# A nanobody against bacterial methylmalonyl-CoA mutase

The most distinctive residue of this site on bacterial methylmalonyl-CoA mutase was a helical lysine, which the starting nanobody's CDR3 held by both a salt bridge and backbone hydrogen bonds. All structures and binding outcomes here were computed, not measured.

Target: MGMRPLKILIGKPGLDGHDRGAKVIARALTESGIDVFYTGLHQSAADIADHADREAVDAIGLSILSGAHMTTVPMLLDLLSERDLGSLPVFVGGIIPRDDVASLTKLGVAHIFTPGTPVGAVVEWVSDNIRVRS

Starting nanobody: QVQLQESGGGLVQAGGSLRLSCAASGSISSFDLLGWYRQAPGKEREFVAAIYRSGTTKYADSVKGRFTISRDNAKNTVYLQMNSLKPEDTAVYYCAVDSIYSDEDGYWGQGTQVTVSS

A model of the two together, with the target as the first chain:
């Protein structure tokens, strides 16, 4: 019975910059009892996939404000598949157009949060939908 | 709130070694990320190495096997051991730390120059 805390990687894929929204989510998840692994700056999709594998996380959350979501998210999903992590849930938050939400969902993204989603709703969704792996 | 000061840079011949130090004005034990970045003239700042709270380390491909990141929590210091240095390692090296509980967008040092001559 998997009673250990969930492990969730929170990342902001991209070239530069900090994302205070990613930190707000990471803090809320941590305060709910989840073991959060925050990747920090300058993490490529490849870095995120490698990190998720090495830390044996239960899910990946991405904060994407750059508009590169249709490049970055599919790349991450492909890299996870190559590592036999294709079943690892990926959820995404940020400014993502409605048509892109449909496309990413079709590709296997577990959930997409709009910018107006309350922090508590993200925590609740994680608690309801993410399970300890192996 | 945390200030970082790098030291240990300098001029070294190709094949040589340097050890960079990054002294923090406060505790580093609670940060999620402790890292080294570098910026060569005319290029964007690039990732070099990181050590995470879990103890996991990560290195840029260009430095794997040559550079080692480490920390000493008692001295609030992060290190970068650089061996087998190449002219392409010439850059200003920056120490950075970050935490999910920080109101700042990470804390960065002022940088230390490393110059590798052929």
């Amino acid at each position: 019975m998997g009673m250990r805390p969930l492990k969730i990687l929170i990342g902001k894929p991209g070239l530069d910059g900090h994302d205070r929204g990613a930190k707000v989510i990471a803090r809320a998840l941590t305060e709910s009892g989840i073991d959060v692994f925050y990747t920090g700056l300058h993490q490529s999709a490849a870095d995120i996939a490698d990190h998720a594998d090495r830390e044996a996380v239960d899910a990946i959350g991405l904060s994407i404000l750059s508009g590169a979501h249709m490049t970055t998210v599919p790349m991450l999903l492909d890299l996870l598949s190559e590592r036999d992590l294709g079943s690892l849930p990926v959820f995404v938050g940020g400014i993502i157009p409605r048509d892109d939400v449909a496309s990413l969902t079709k590709l296997g993204v577990a959930h997409i949060f709009t910018p107006g989603t309350p922090v508590g709703a993200v925590v609740e969704w994680v608690s309801d939908n993410i399970r300890v792996r192996s | 709130q945390v200030q970082l000061q790098e030291s240990g840079g300098g001029l070294v011949q190709a094949g040589g070694s340097l050890r960079l130090s990054c002294a923090a004005s406060g505790s580093i034990s609670s940060f999620d990320l402790l890292g080294w970045y570098r910026q060569a003239p005319g290029k964007e700042r690039e990732f070099v190495a990181a050590i995470y709270r879990s103890g996991t380390t990560k290195y840029a491909d260009s430095v794997k096997g040559r550079f080692t990141i480490s920390r000493d929590n008692a001295k609030n210091t992060v290190y970068l051991q650089m061996n087998s240095l190449k002219p392409e390692d010439t850059a200003v090296y920056y120490c950075a730390v970050d935490s999910i509980y920080s109101d700042e967008d990470g804390y960065w040092g002022q940088g230390t120059q490393v110059t590798v001559s052929s």

Numbered sequentially along each chain, that lysine was target K23. CDR3 also covered target A26 and R27 on the same helix, H18 in a loop and Y38 on a strand. CDR2 met target F37, T39, Q43 and the helix from D47 to E55, while framework Y37 and W108 rested on target H42 and L41.

Round 1. The swap was I to F at position 100, where the CDR3 isoleucine lay against target A26, R27 and Y38. It likely made a far looser binder than the incumbent, the starting design. No reliable pose emerged; perhaps the rigid ring did not fit between helix and strand.

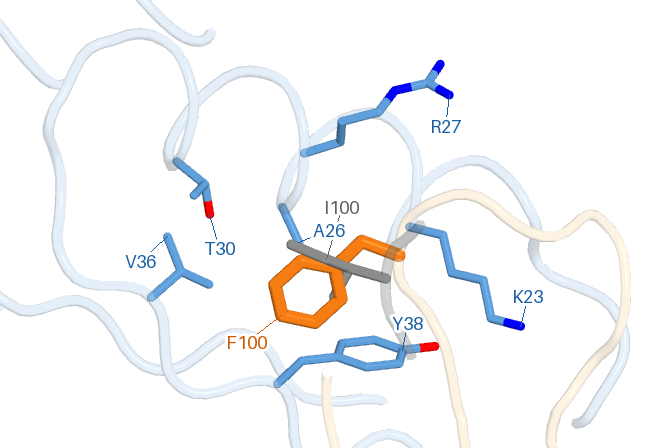
I to F at position 100, old side chain gray and new orange, with target A26, R27 and Y38 in blue. Dashes in these pictures mark polar contacts in a single prediction; the text follows the consensus of the predictions, so the two can differ.

Round 2. Y to T at position 101 replaced a CDR3 ring resting on target R27. Predicted binding suffered badly. The nanobody could not be placed with confidence, possibly because threonine is too short to cover an arginine.

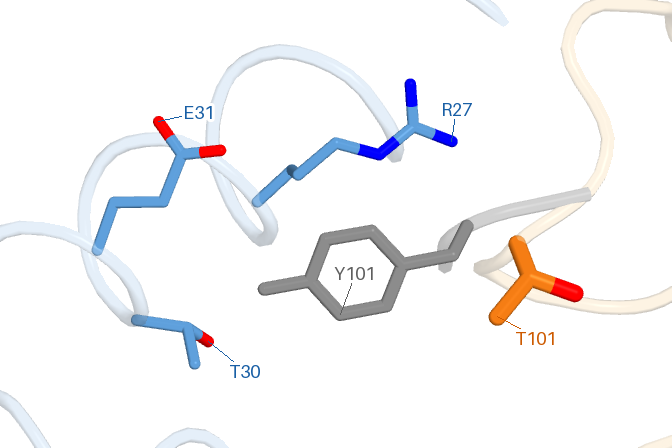
Y to T at position 101, with target R27, T30 and E31.

Round 3. CDR3 took D to N at position 98, I to D at 100 and D to W at 103. The old residues had, respectively, paired with target K23, lain between helix and strand, and grazed target R20. The modelled association deteriorated sharply, leaving no credible pose. Losing a salt bridge or burying a carboxylate could have been responsible.

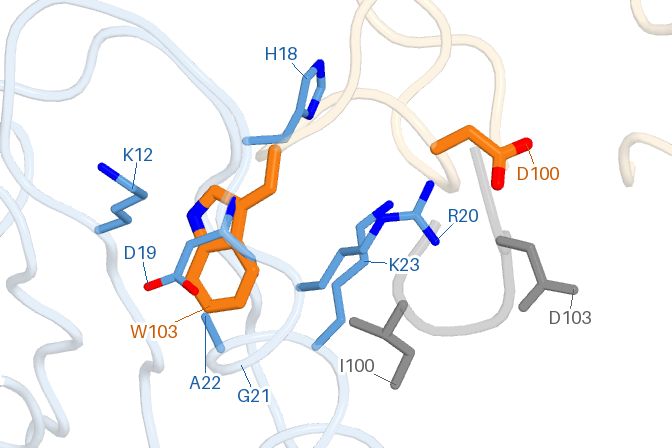
I to D at position 100 and D to W at 103, overlaid on the earlier pose near target R20 and K23.

Round 4. This combined L to Y at position 33, S to G at 54 and Y to H at 101. CDR1's L33 had brushed target T39 and G40, S54 had hydrogen-bonded to target E55, and Y101 had covered target R27. Engagement was predicted to be impaired. Without a dependable pose, the contacts offered no explanation.

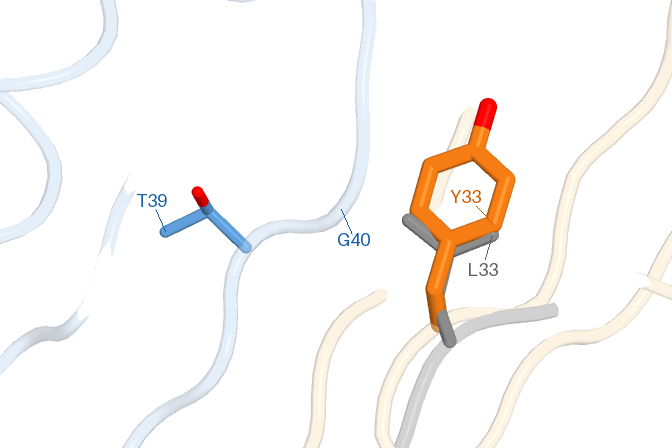
L to Y at position 33, with target T39 and G40.

Round 5. The swaps were D to P at position 32, Y to L at 101 and D to P at 105. Binder D32 had no steady partner; the others lay on target R27 and H18. The computed call was much weakened binding, with no settled placement. Prolines may have distorted the loops, though a ring was also lost.

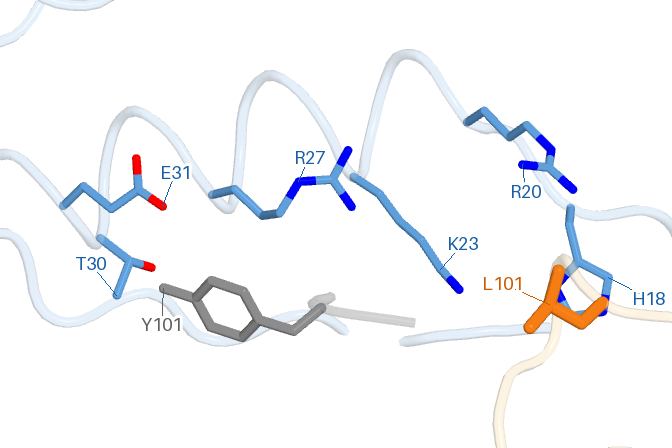
Y to L at position 101, overlaid on the earlier pose near target R27, T30 and E31.

Round 6. Y to A at position 52 came with D to N at 105 and G to Q at 106. CDR2's Y52 had nestled against target F37, T39 and H51, hydrogen-bonding to Q43 and the T39 backbone; the others had met target H18 and, faintly, K23. These swaps likely made a far looser binder. The pose became uncertain, and the missing tyrosine was a plausible but unisolated cause.

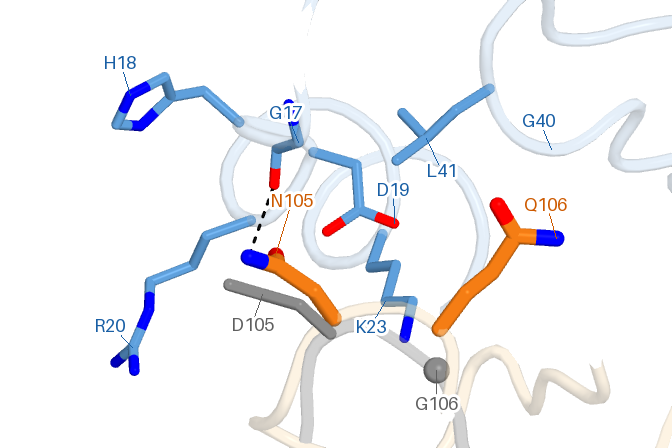
D to N at position 105 and G to Q at 106, with target H18, K23 and L41.

Round 7. Next came T to I at position 56, S to R at 99 and E to A at 104. Binder T56 had hydrogen-bonded to target E55, and the other two, through their backbones, to target K23. Predicted binding suffered heavily. No clear pose remained, perhaps reflecting a lost hydroxyl or a reshaped CDR3.

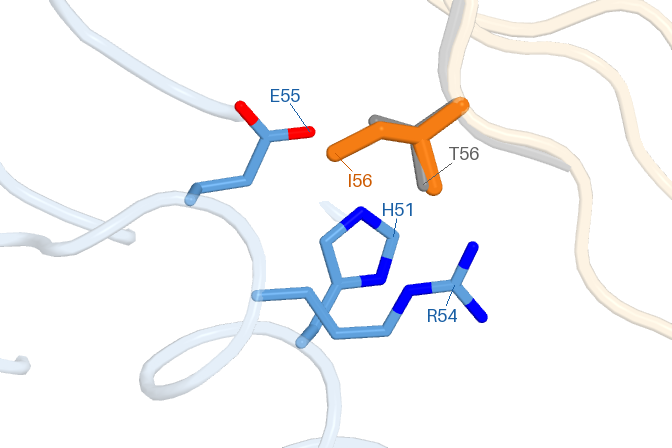
T to I at position 56, overlaid on the earlier pose near target H51, R54 and E55.

Round 8. D to G at position 98 changed only the salt-bridge partner of target K23. The modelled association deteriorated severely, with no trustworthy placement. The charge pair probably mattered, although glycine could also have slackened the loop.

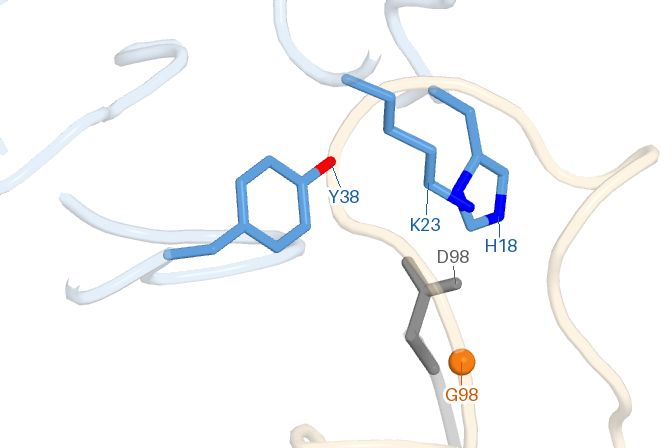
D to G at position 98, overlaid on the earlier pose near target H18, K23 and Y38.

Round 9. Y to H at position 52, I to K at 100 and Y to N at 101 replaced side chains lying on target F37, Y38 and R27, respectively. Engagement was predicted to be greatly impaired. No convincing pose formed, possibly because too much nonpolar packing went at once.

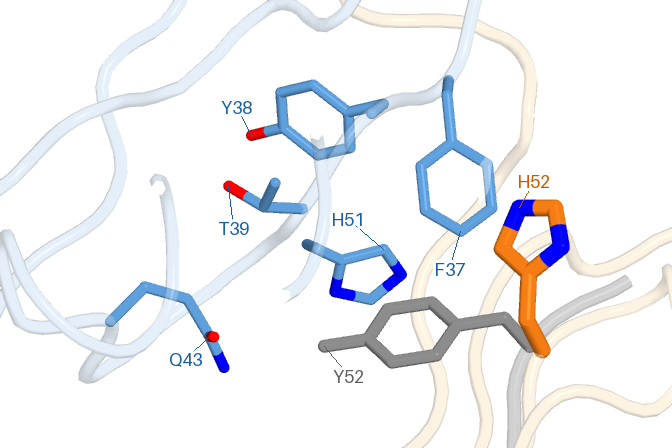
Y to H at position 52, overlaid on the earlier pose near target F37, T39 and H51.

Round 10. I to R at position 100 again replaced the isoleucine against target A26, R27 and Y38. The computed call was improved binding, and this became the incumbent. R100 kept the R27 and Y38 contacts, lay along target V36, and hydrogen-bonded to its backbone and to target T30. Its stem apparently supplied packing while its tip reached polar partners. Elsewhere, binder D32 settled on target Y38, and binder Y52 lost its bond to the target T39 backbone.

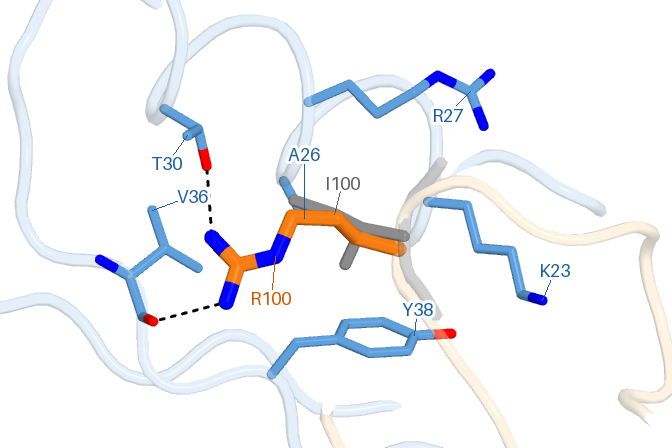
I to R at position 100, with target R27, T30, V36 and Y38.

Round 11. Onto that design went L to A at position 34, K to T at 58 and Y to W at 101. Binder L34 had no steady contact, K58 formed a salt bridge with target D47, and Y101 covered target R27. The swaps likely made a tighter binder, and all were carried forward. W101 spread across target R27, T30 and E31, T58 gave up the salt bridge, and A34 stayed unengaged. Binder Y52 regained its lost bond, and the S102 backbone bonded to target R27. The broader indole may have helped, but no variant isolated it.

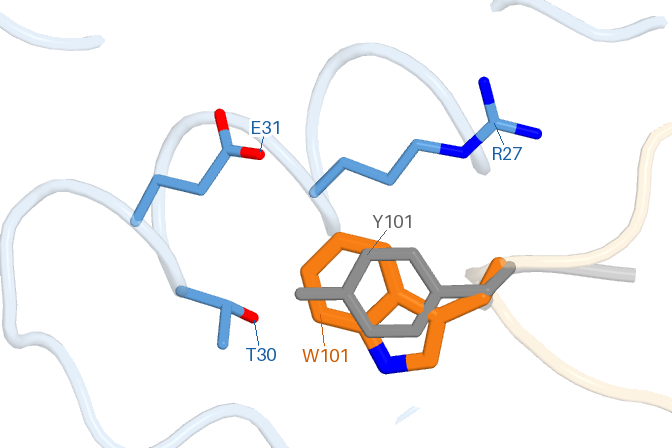
Y to W at position 101, with target R27, T30 and E31.

Round 12. G to L at position 106 added a side chain where CDR3 had only grazed target K23. Against the new incumbent, predicted binding suffered greatly, and the pose was unresolved. The loop may need glycine's smallness or flexibility, consistent with round 6.

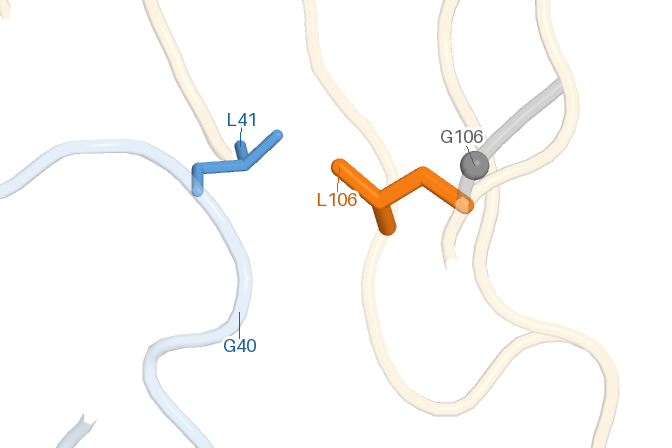
G to L at position 106, with target G40 and L41.

Round 13. R to L at position 100 replaced the arginine bonded to target T30 and V36. The modelled association deteriorated steeply, leaving no reliable placement. Leucine cannot make those bonds, but neither could the tolerated isoleucine, so shape probably counted too.

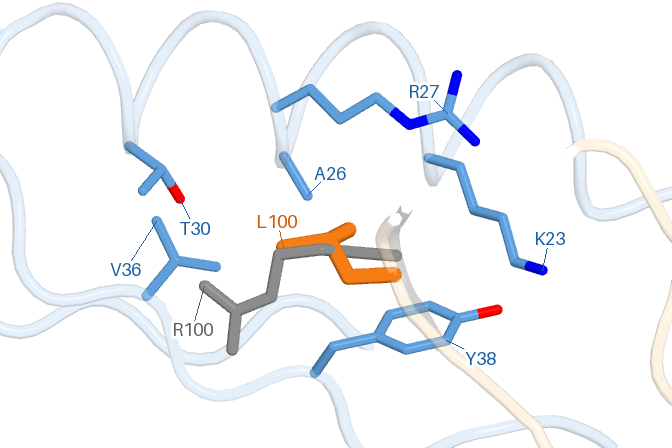
R to L at position 100, with target T30, V36 and Y38.

Round 14. This joined L to S at position 33, T to V at 56 and D to E at 103. Binder L33 had skimmed target T39 and G40, T56 bonded to target E55, and D103 by now paired with target R27. Engagement was predicted to be severely impaired. The nanobody docked differently, with S33 on target L65, E103 faintly touching target G116 to V119, and V56 unpartnered. Any of the swaps might have unsettled the original pose.

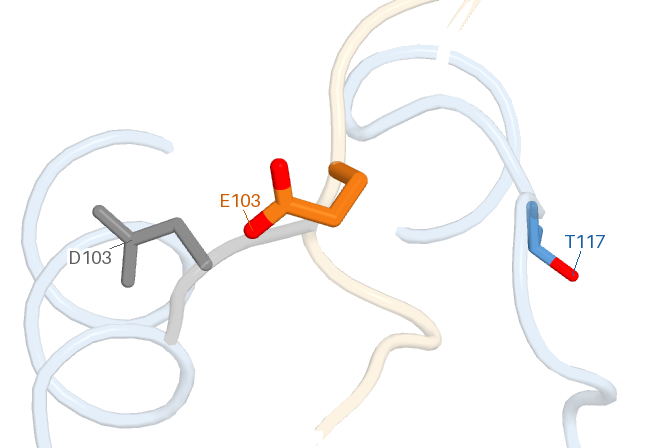
D to E at position 103 near target T117, with the old binder laid onto the new pose.

Round 15. Y to G at position 52, T to S at 56 and D to F at 105 altered residues meeting target F37, E55 and H18, respectively. The computed call was far weaker binding, without a credible pose. As in round 6, suspicion fell on the missing tyrosine, though position 105 changed both times.

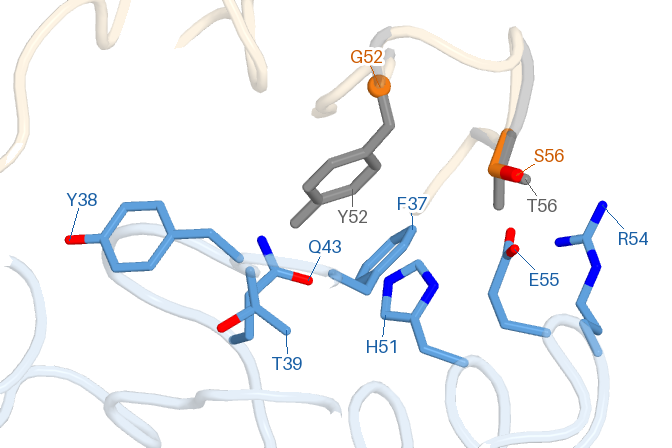
Y to G at position 52 and T to S at 56, overlaid on the earlier pose near target F37, H51 and E55.

Round 16. L to S at position 33 came alone, replacing the leucine that brushed target T39 and G40. It likely made a far looser binder. The pose changed, leaving S33 in glancing contact with target L65 and I95, so this swap could have sufficed in round 14. Leucine's slight contacts hardly explained the loss; it may have braced the binder's loops.

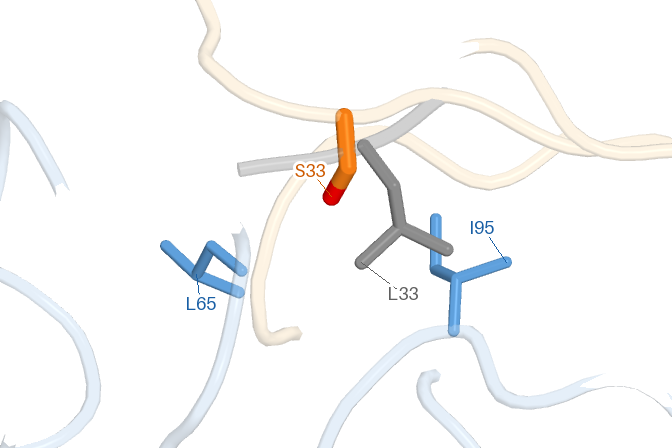
L to S at position 33 near target L65 and I95, with the old binder laid onto the new pose.

Round 17. The swaps were A to I at position 50, Y to E at 59 and D to V at 98. Binder A50 had no steady partner, Y59 grazed target D47, and D98 paired with target K23. Predicted binding suffered severely, with no dependable pose. Losing that salt bridge fitted round 8, though the CDR2 swaps could have contributed.

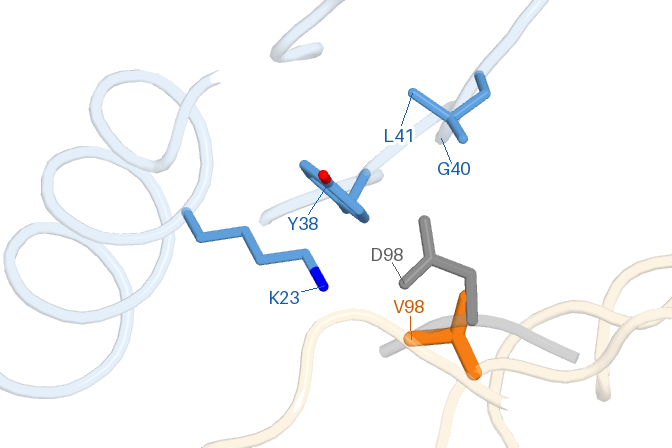
D to V at position 98, overlaid on the earlier pose near target K23 and Y38.

The best design was that of round 11, carrying A34, T58, R100 and W101. It was predicted to bind far better than the start, with moderate confidence in its interface.

Final nanobody: QVQLQESGGGLVQAGGSLRLSCAASGSISSFDLAGWYRQAPGKEREFVAAIYRSGTTTYADSVKGRFTISRDNAKNTVYLQMNSLKPEDTAVYYCAVDSRWSDEDGYWGQGTQVTVSS

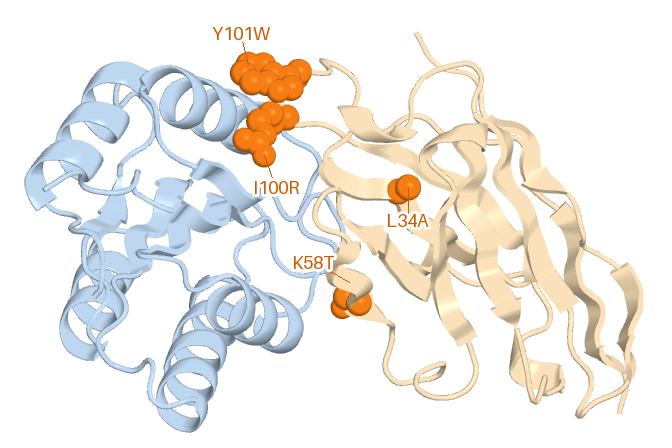
The final complex, target pale blue and binder pale orange, with side chains that differ from the start as orange spheres.

The predictions favored a CDR3 fitted around the target's K23 and R27, with acidic partners at binder positions 98 and 103 and backbone hydrogen bonds alongside. They preferred arginine at 100, reaching target T30 and V36, and a broad aromatic at 101 over target R27. In CDR2, the best design kept tyrosine at 52 against target F37, T39 and H51, and a hydroxyl at 56 for target E55, though neither was changed alone. Single swaps argued against phenylalanine or leucine at 100, threonine at 101 and glycine at 98. They also disfavored serine at 33 and leucine at 106, even though the original residues there scarcely met the target.